# Shaping a nanobody against the DnaA helix-turn-helix domain

The target was the helix-turn-helix domain of an alphaproteobacterial DnaA, the protein that initiates bacterial chromosome replication. The site spanned helices and adjoining loops, mixing charged, aromatic and aliphatic side chains.

Target sequence: MSGYDIRKLALTPAQKILSEVADRHGLTVADLRGRSRGTTIVRARQEAMYRLRAELTLSCPTVAGVINRDHTTVSHGAHAHADRHGLPKTWRTREAR

Starting nanobody: QVQLVESGGGLVQAGGSLRLSCAASGFTISNSMSHWYRQAPGKEREWVAAIYGSYDTTHYADSVKGRFTISRDNAKNTVYLQMNSLKPEDTAVYYCNVHKFLRGGGSANYWGQGTQVTVSS

Here is the predicted structure of the unmutated complex.
Amino acid sequence: MSGYDIRKLALTPAQKILSEVADRHGLTVADLRGRSRGTTIVRARQEAMYRLRAELTLSCPTVAGVINRDHTTVSHGAHAHADRHGLPKTWRTREAR
Amino acid sequence: QVQLVESGGGLVQAGGSLRLSCAASGFTISNSMSHWYRQAPGKEREWVAAIYGSYDTTHYADSVKGRFTISRDNAKNTVYLQMNSLKPEDTAVYYCNVHKFLRGGGSANYWGQGTQVTVSS
């Protein structure tokens, strides 16, 4: 591509999920990717982790990059969210621990 | 007034097929987390299949992979479960479930009344 490519401001599927989760919780995507540890923010991150794993079938390492966390935090967070809301753990239990 | 109504259950011989329907009213199922569960007599309810989000990502329990297909028709506001190669162990009441996330981080779960599937050997 020559020079500046005028890209649409379209979100990737992962960015769209982050934006939807942030909006529903009254947060920003920066809050989800940031260092804050309040209960509301932690639960919103865990919701995003679950949705990225379940809706986009992303691996824990891939989700970790998207939400700026390490992959064991993603594994724990997706499980915690599923347990809290009575949702199925759609990934394989051994792999997604 | 939110309601989920399952239909399409019945008696079928082993190796046969059935298609279950779950018609939703009072809300839109598009972009939802929709599930099928089943409960056999004397057993705990178990998850069977799911269809999630705007991409219609599907998931299946290992016991039904390759035999069952979940799908969604947004125009009819209905979720389906196509069940092929049925076995006697598939005998159960099948339940439709839809999970919705609410503002503020809460959630709502909606359940149908169930439809009986009986597979004779």

Both chains were numbered sequentially, without an antibody numbering scheme. All structures and binding effects here were model predictions, and experiments might show something different. Every swap was in the binder, and each mutant was compared with its parent, the best design up to then.

## 1. p.His99Trp and p.Gly105Gln

In the binder's CDR3, His99 lay against target His85 and Leu87, while Gly105 grazed target Arg24 and His25. With these swaps, predicted binding fell steeply, and the parent stayed. No reliable pose emerged. Added bulk may have crowded the loop, but neither swap could be singled out.

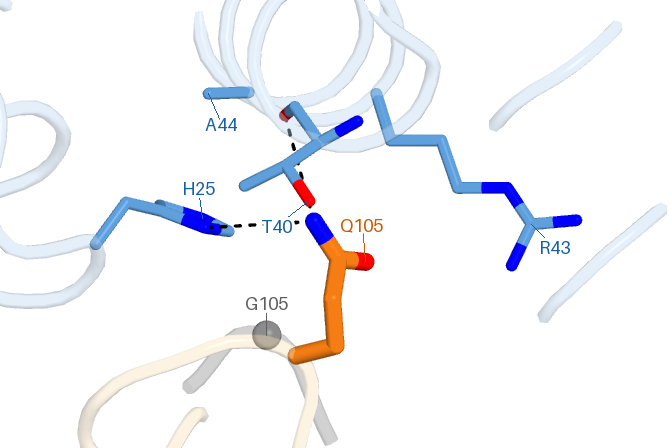
The p.Gly105Gln swap (old side chain gray, new orange) with target His25, Thr40, Arg43 and Ala44 (blue). Only one of the repeated predictions is pictured each time, with dashes for its possible hydrogen bonds; the description keeps to bonds found in a majority of the models.

## 2. p.Thr57Ser and p.Phe101Ile

CDR2's Thr57 hydrogen-bonded to the backbone of target Glu55, and CDR3's Phe101 rested against target Arg24, Glu47 and His81. Introducing these swaps greatly decreased predicted affinity, so both were dropped. The complex could not be modelled confidently; isoleucine may have been a poor substitute for a broad, flat ring.

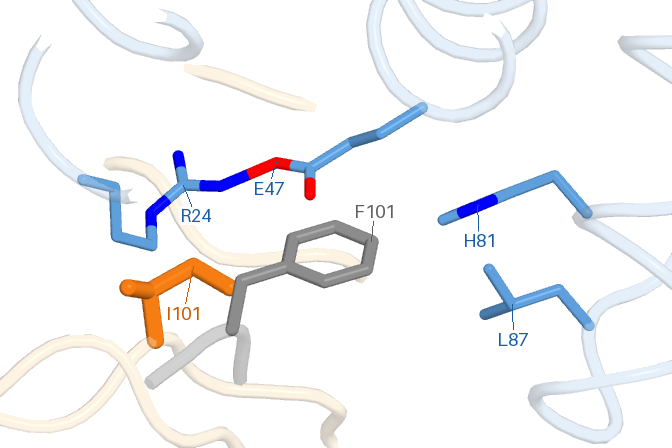
The p.Phe101Ile swap, overlaid on the parent's pose, with target Arg24, Glu47 and His81.

## 3. p.Asn31Gly and p.Met33Phe

In CDR1, Asn31 had no lasting partner, while Met33 touched target Tyr50, Glu55 and Leu87. With the swaps in place, the binder outperformed the parent in prediction and replaced it. Gly31 stayed clear of the target, and Phe33 kept only Glu55, so the contacts did not explain the gain.

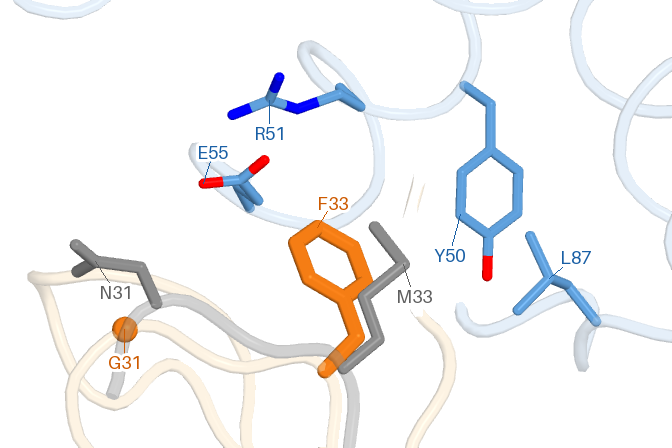
The p.Met33Phe and p.Asn31Gly swaps with target Tyr50, Arg51, Glu55 and Leu87.

## 4. p.His99Phe and p.Phe101Tyr

Binder His99 met target His85 and Leu87; Phe101 met target Arg24, Glu47 and Arg51. Against the parent, this mutant won on predicted affinity, and both swaps were carried forward. Phe99 kept the same partners with a more hydrophobic ring, while Tyr101 added a hydrogen bond to target His81. Binder Leu102 and Gly105 also gained backbone hydrogen bonds to target Arg24, suggesting a better-seated loop.

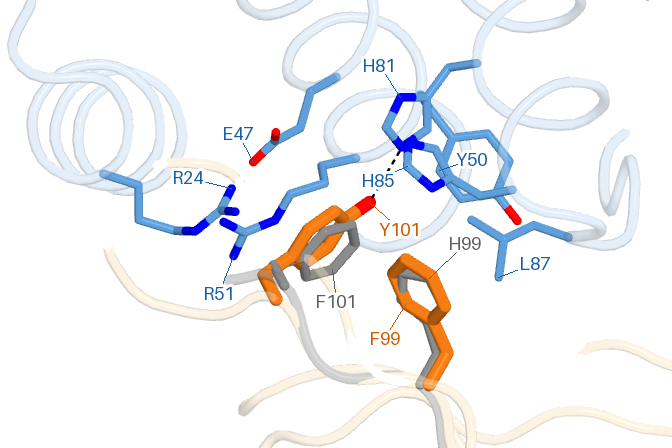
The p.Phe101Tyr and p.His99Phe swaps with target Arg24, His81, His85 and Leu87.

## 5. p.Phe99Tyr and p.Tyr101Thr

Binder Phe99 covered target His85 and Leu87, and Tyr101 spanned target Arg24, Glu47, Arg51 and His81. Swapped into the parent, the pair impaired modelled binding and was discarded. Tyr99 added a hydrogen bond to His85, but Thr101 reached only Arg24. Losing the ring's reach probably outweighed the new bond.

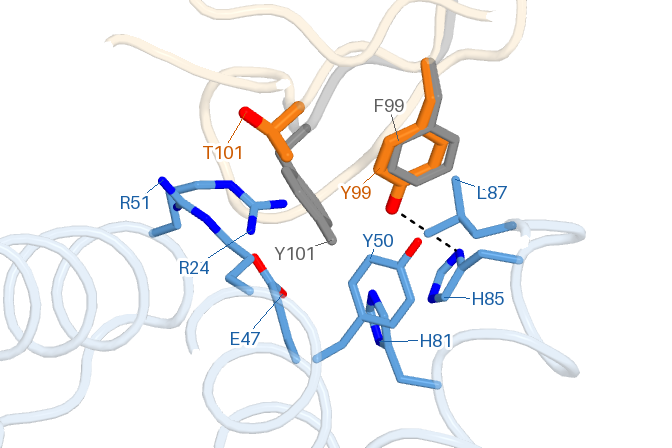
The p.Tyr101Thr and p.Phe99Tyr swaps with target Arg24, Glu47, His81 and His85.

## 6. p.Phe33Leu and p.Gly106Asp

Binder Phe33 now leaned on target Arg51 and Glu55, and CDR3's Gly106 bonded through its backbone to target Arg24. Predicted binding held steady, and the parent was retained. Leu33 traded Arg51 for target Leu87, a plausible hydrophobic partner. Asp106 preserved the backbone bond, which needed no particular side chain.

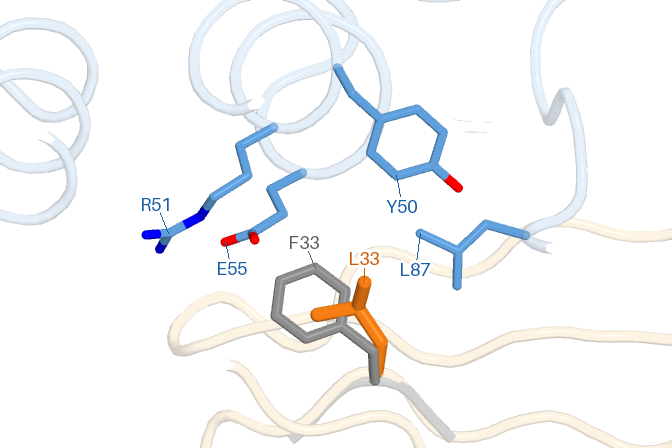
The p.Phe33Leu swap with target Tyr50, Arg51, Glu55 and Leu87.

## 7. p.Tyr52Arg and p.Tyr101Thr

CDR2's Tyr52 hydrogen-bonded to target Tyr50 and touched target Ala54 and Thr90; Tyr101 bridged target Arg24 and His81. Predicted binding was far down on the parent, which stayed. No dependable pose was found. Mutant 5 had kept one despite Thr101, so a charge on this fairly nonpolar patch may have compounded the damage.

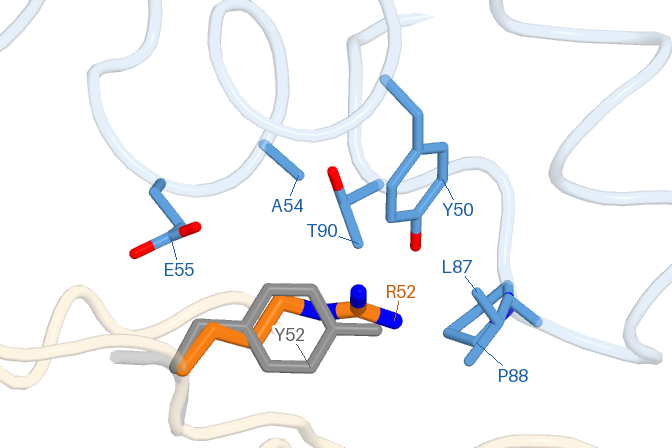
The p.Tyr52Arg swap, overlaid on the parent's pose, with target Tyr50, Ala54 and Thr90.

## 8. p.Tyr101Gln, p.Gly105Asn and p.Ser107Phe

In the binder's CDR3, Tyr101 hydrogen-bonded to target His81, Gly105 to the backbone of target Arg24, and Ser107 to target His85. Introducing the trio sharply lowered predicted affinity, and none was kept. The binder's placement became uncertain, perhaps because the loop lost its tyrosine ring while two small residues grew.

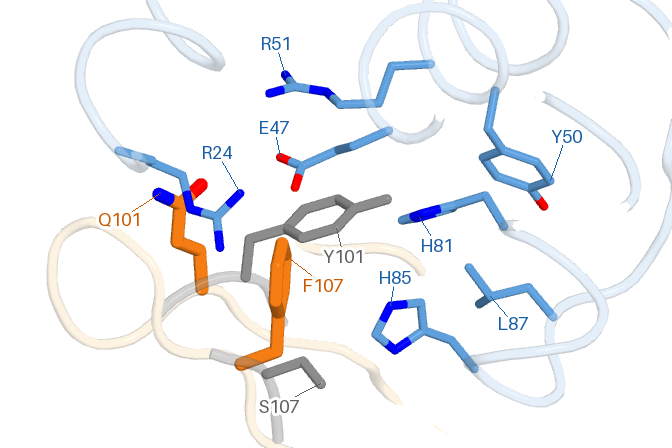
The p.Tyr101Gln and p.Ser107Phe swaps, overlaid on the parent's pose, with target Arg24, His81 and His85.

## 9. p.Phe33Leu and p.Gly53Ile

Binder Phe33 contacted target Arg51 and Glu55, and CDR2's Gly53 just brushed Glu55. With these swaps, the binder underperformed the parent in prediction and was set aside. Leu33 touched only target Leu87, and Ile53 found no steady partner. Since mutant 6 had tolerated Leu33, suspicion fell on isoleucine restricting the backbone.

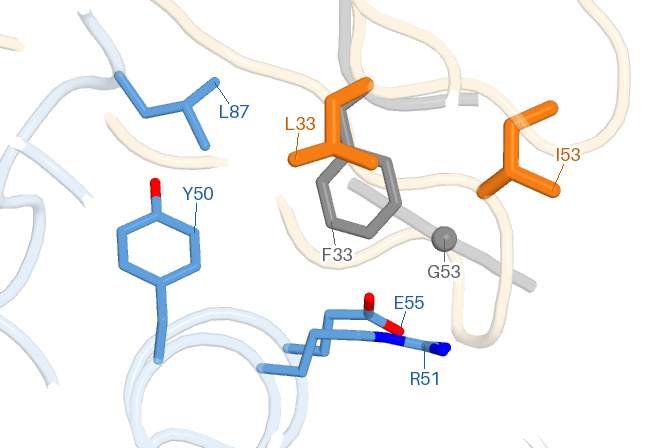
The p.Phe33Leu and p.Gly53Ile swaps with target Arg51, Glu55 and Leu87.

## 10. p.Phe99Pro and p.Leu102Tyr

Binder Phe99 sat against target His85 and Leu87, and CDR3's Leu102 made a backbone hydrogen bond to target Arg24. This mutant lost heavily on predicted affinity, leaving the parent in place. It had no trustworthy pose. Proline, rigid and lacking an amide hydrogen, may have distorted the loop's base, though Tyr102 could have contributed.

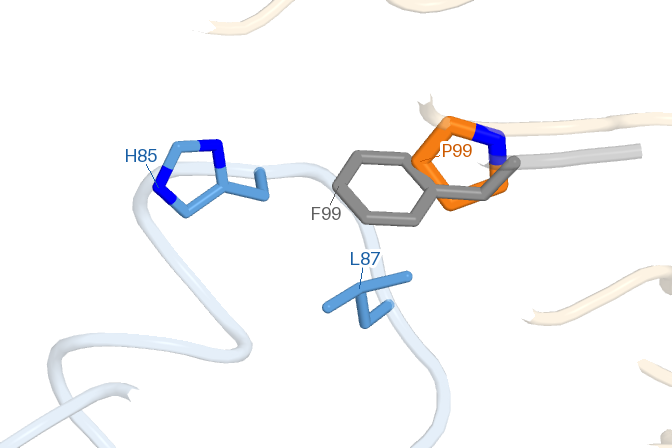
The p.Phe99Pro swap with target His85 and Leu87.

## 11. p.Tyr52Phe, p.Gly53Ser and p.Asp56Gly

In the binder's CDR2, Tyr52 hydrogen-bonded to target Tyr50, Gly53 skimmed target Glu55, and Asp56 had no stable contact. Together, the swaps severely impaired modelled binding and were dropped. Phe52 kept its packing without the hydrogen bond, while Ser53 and Gly56 engaged nothing steadily. So modest a change in contacts hardly explained the loss; replacing Gly53 may again have strained the loop.

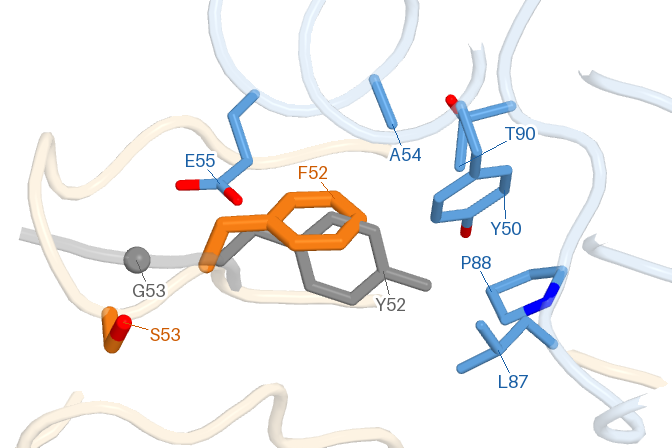
The p.Tyr52Phe and p.Gly53Ser swaps with target Tyr50, Ala54, Glu55 and Thr90.

## 12. p.Phe99Leu and p.Gly104Arg

Binder Phe99 touched target His85 and Leu87, and CDR3's Gly104 bonded backbone to backbone with target Arg24. Binding held level in the model, so the parent remained. Leu99 kept Leu87, apparently enough hydrophobic contact. Arg104 retained its backbone bond; binder Gly105 and Gly106 lost theirs, but binder Arg103 gained a hydrogen bond to target Asp23, perhaps compensating.

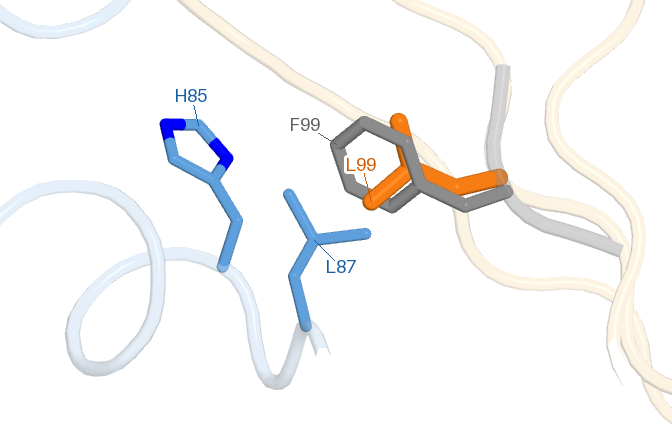
The p.Phe99Leu swap with target His85 and Leu87.

## 13. p.Tyr52Leu, p.Ser54Arg and p.Ser107Thr

Binder Tyr52 hydrogen-bonded to target Tyr50, CDR2's Ser54 scarcely reached target Glu55, and Ser107 hydrogen-bonded to target His85. Predicted binding went up, and this mutant became the parent. Leu52 touched only target Ala54, and Thr107 lost the His85 bond. Arg54, however, formed a salt bridge with target Glu20, despite the like charge of target Lys16 nearby. That new reach plausibly helped, though no swap was isolated.

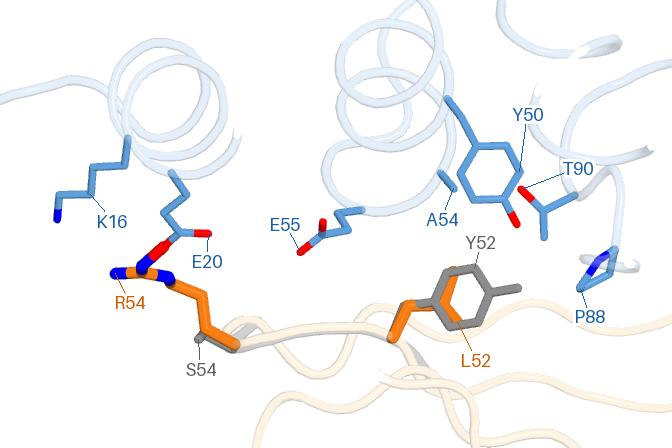
The p.Tyr52Leu and p.Ser54Arg swaps with target Lys16, Glu20, Tyr50 and Ala54.

## 14. p.Tyr55Arg and p.Tyr101Leu

CDR2's Tyr55 rested on target Pro13 and Leu56, while Tyr101 lay among target Arg24, Glu47, Arg51 and His81. Introducing these swaps cut predicted affinity drastically, and neither was kept. No convincing pose remained. Arginine likely suited that hydrophobic patch poorly, and leucine offered neither ring nor hydroxyl.

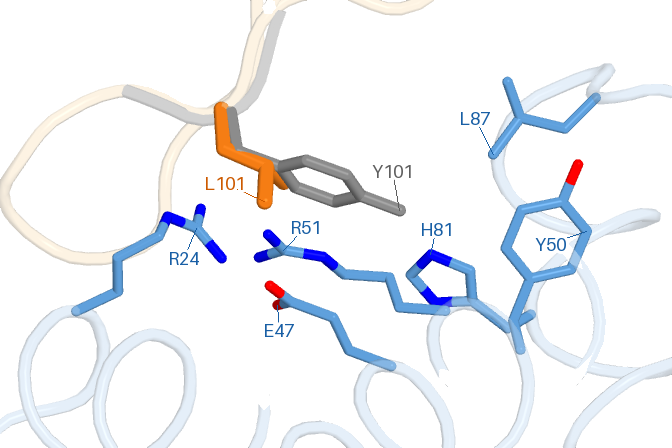
The p.Tyr101Leu swap, overlaid on the parent's pose, with target Arg24, Glu47, Arg51 and His81.

## 15. p.Ser34Ala and p.Leu52Tyr

CDR1's Ser34 had no consistent partner, and Leu52 touched target Ala54. With both swaps, the binder matched the parent in prediction, so the parent stayed. Ala34 remained uninvolved, while Tyr52 regained target Thr90 and the hydrogen bond to target Tyr50. That bond therefore seemed dispensable, and Leu52 an unlikely source of mutant 13's gain.

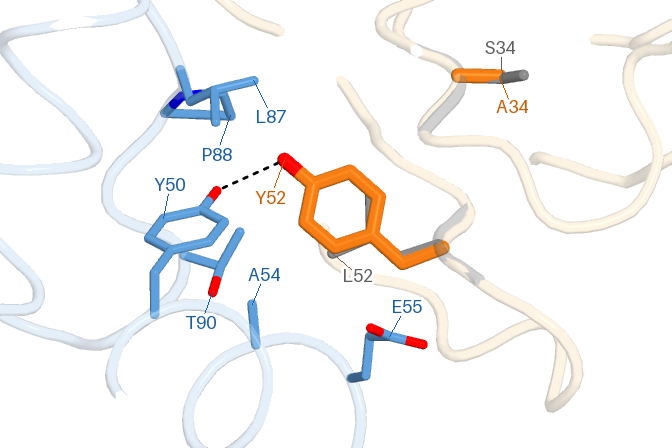
The p.Leu52Tyr and p.Ser34Ala swaps with target Tyr50, Ala54 and Thr90.

## 16. p.His35Ile, p.Arg54Gln and p.Gly106Pro

CDR1's His35 touched target Pro88, binder Arg54 paired with target Glu20, and Gly106 made a backbone bond to target Arg24. This mutant tied on predicted affinity and was not adopted. Ile35 and Pro106 kept those contacts. Gln54 hydrogen-bonded to Glu20, perhaps offsetting the lost salt bridge by escaping repulsion from target Lys16.

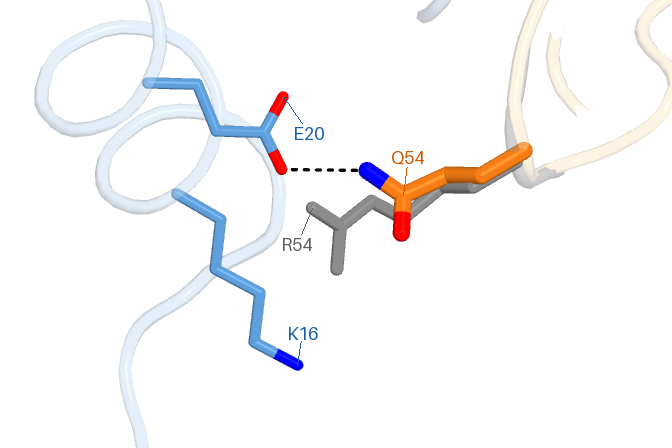
The p.Arg54Gln swap with target Lys16 and Glu20.

## 17. p.Phe33Met, p.Tyr101Val and p.Leu102Pro

Binder Phe33 lay against target Tyr50 and Glu55, Tyr101 hydrogen-bonded to target His81, and Leu102's backbone bonded to target Arg24. Swapped into the parent, the trio greatly weakened modelled binding and was discarded. The pose became unreliable. Methionine had been workable at the start, so the lost tyrosine and the stiffening proline were likelier causes.

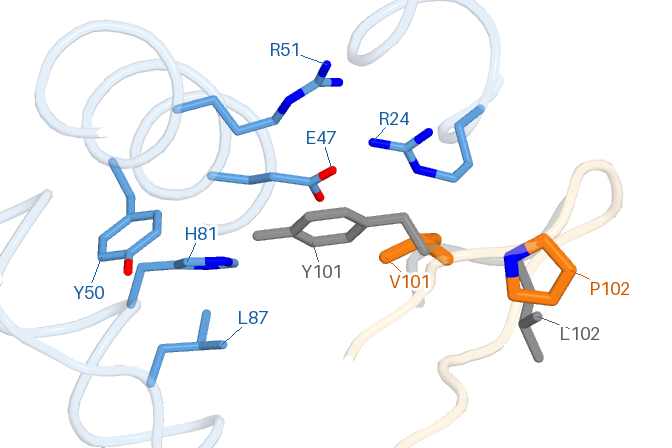
The p.Tyr101Val and p.Leu102Pro swaps with target Arg24, Glu47, Arg51 and His81.

## 18. p.Leu52Tyr and p.Asp56Gly

Binder Leu52 contacted target Ala54, while Asp56 had no regular partner. Predicted binding held steady, and the parent stood. Tyr52 again bonded to target Tyr50, and Gly56 stayed out of contact. Its apparent harmlessness pointed to Ser53 or Phe52 as the trouble in mutant 11.

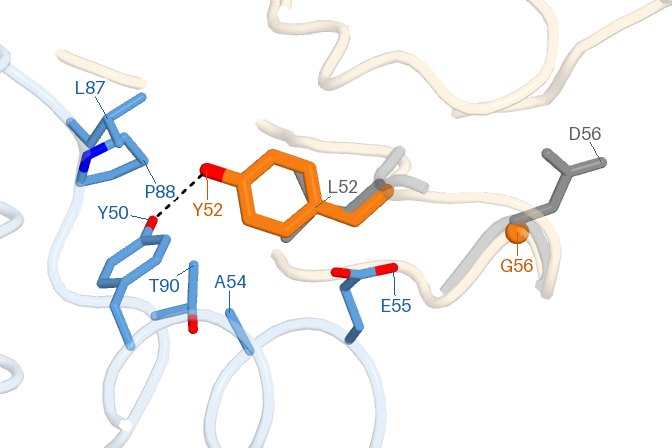
The p.Leu52Tyr and p.Asp56Gly swaps with target Tyr50, Ala54 and Thr90.

## 19. p.Tyr101Phe and p.Thr107Ser

Binder Tyr101 hydrogen-bonded to target His81, and Thr107 lightly touched target Arg24 and His85. Predicted binding was down on the parent, which was kept. Phe101 still met target Arg24, Glu47 and Arg51 but lost His81, and Ser107 only grazed His85. The missing hydroxyl probably mattered, although the serine could not be excluded.

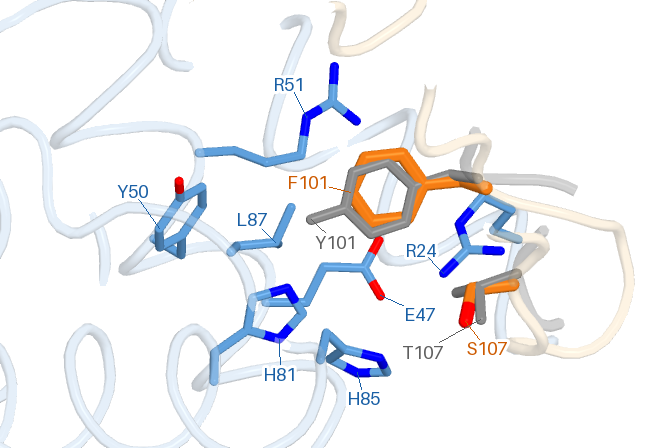
The p.Tyr101Phe and p.Thr107Ser swaps with target Arg24, Glu47, His81 and His85.

## What the predictions favored

The best design was mutant 13, predicted to bind far better than the start, with a confidently modelled interface. It carried p.Asn31Gly, p.Met33Phe, p.Tyr52Leu, p.Ser54Arg, p.His99Phe, p.Phe101Tyr and p.Ser107Thr.

Final nanobody: QVQLVESGGGLVQAGGSLRLSCAASGFTISGSFSHWYRQAPGKEREWVAAILGRYDTTHYADSVKGRFTISRDNAKNTVYLQMNSLKPEDTAVYYCNVFKYLRGGGTANYWGQGTQVTVSS

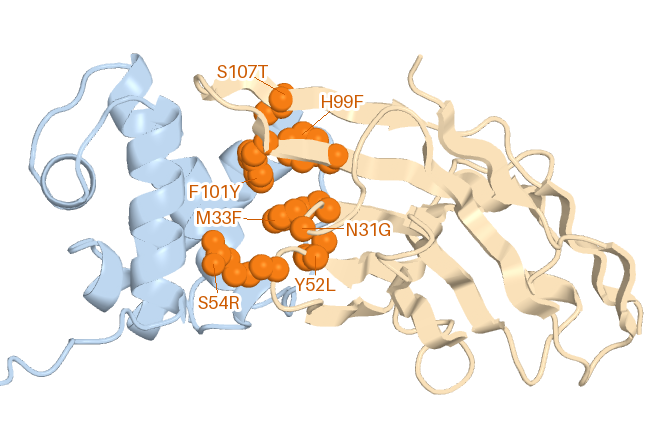
The final complex, with the target pale blue, the binder pale orange and side chains differing from the start as orange spheres.

Above all, the predictions favored tyrosine at binder position 101, its ring against target Arg24, Glu47 and Arg51 and its hydroxyl within reach of target His81. The neighboring CDR3 backbone held Arg24. Phenylalanine or leucine suited binder position 99, beside target Leu87, and position 33, near target Glu55.

In CDR2, the predictions favored leucine or tyrosine at 52, over target Ala54, and a long hydrogen-bond donor, arginine or glutamine, at 54 for target Glu20. Binder Tyr55 covered target Pro13 and Leu56, Thr57 and His59 bonded to the target backbone, and His35 and framework Trp47 met target Pro88.

The swaps to avoid, judging from mutants that always combined several, were nonaromatic residues at binder position 101, replacements for Gly53, arginine at 52 or 55, tryptophan at 99, and proline at 99 or 102.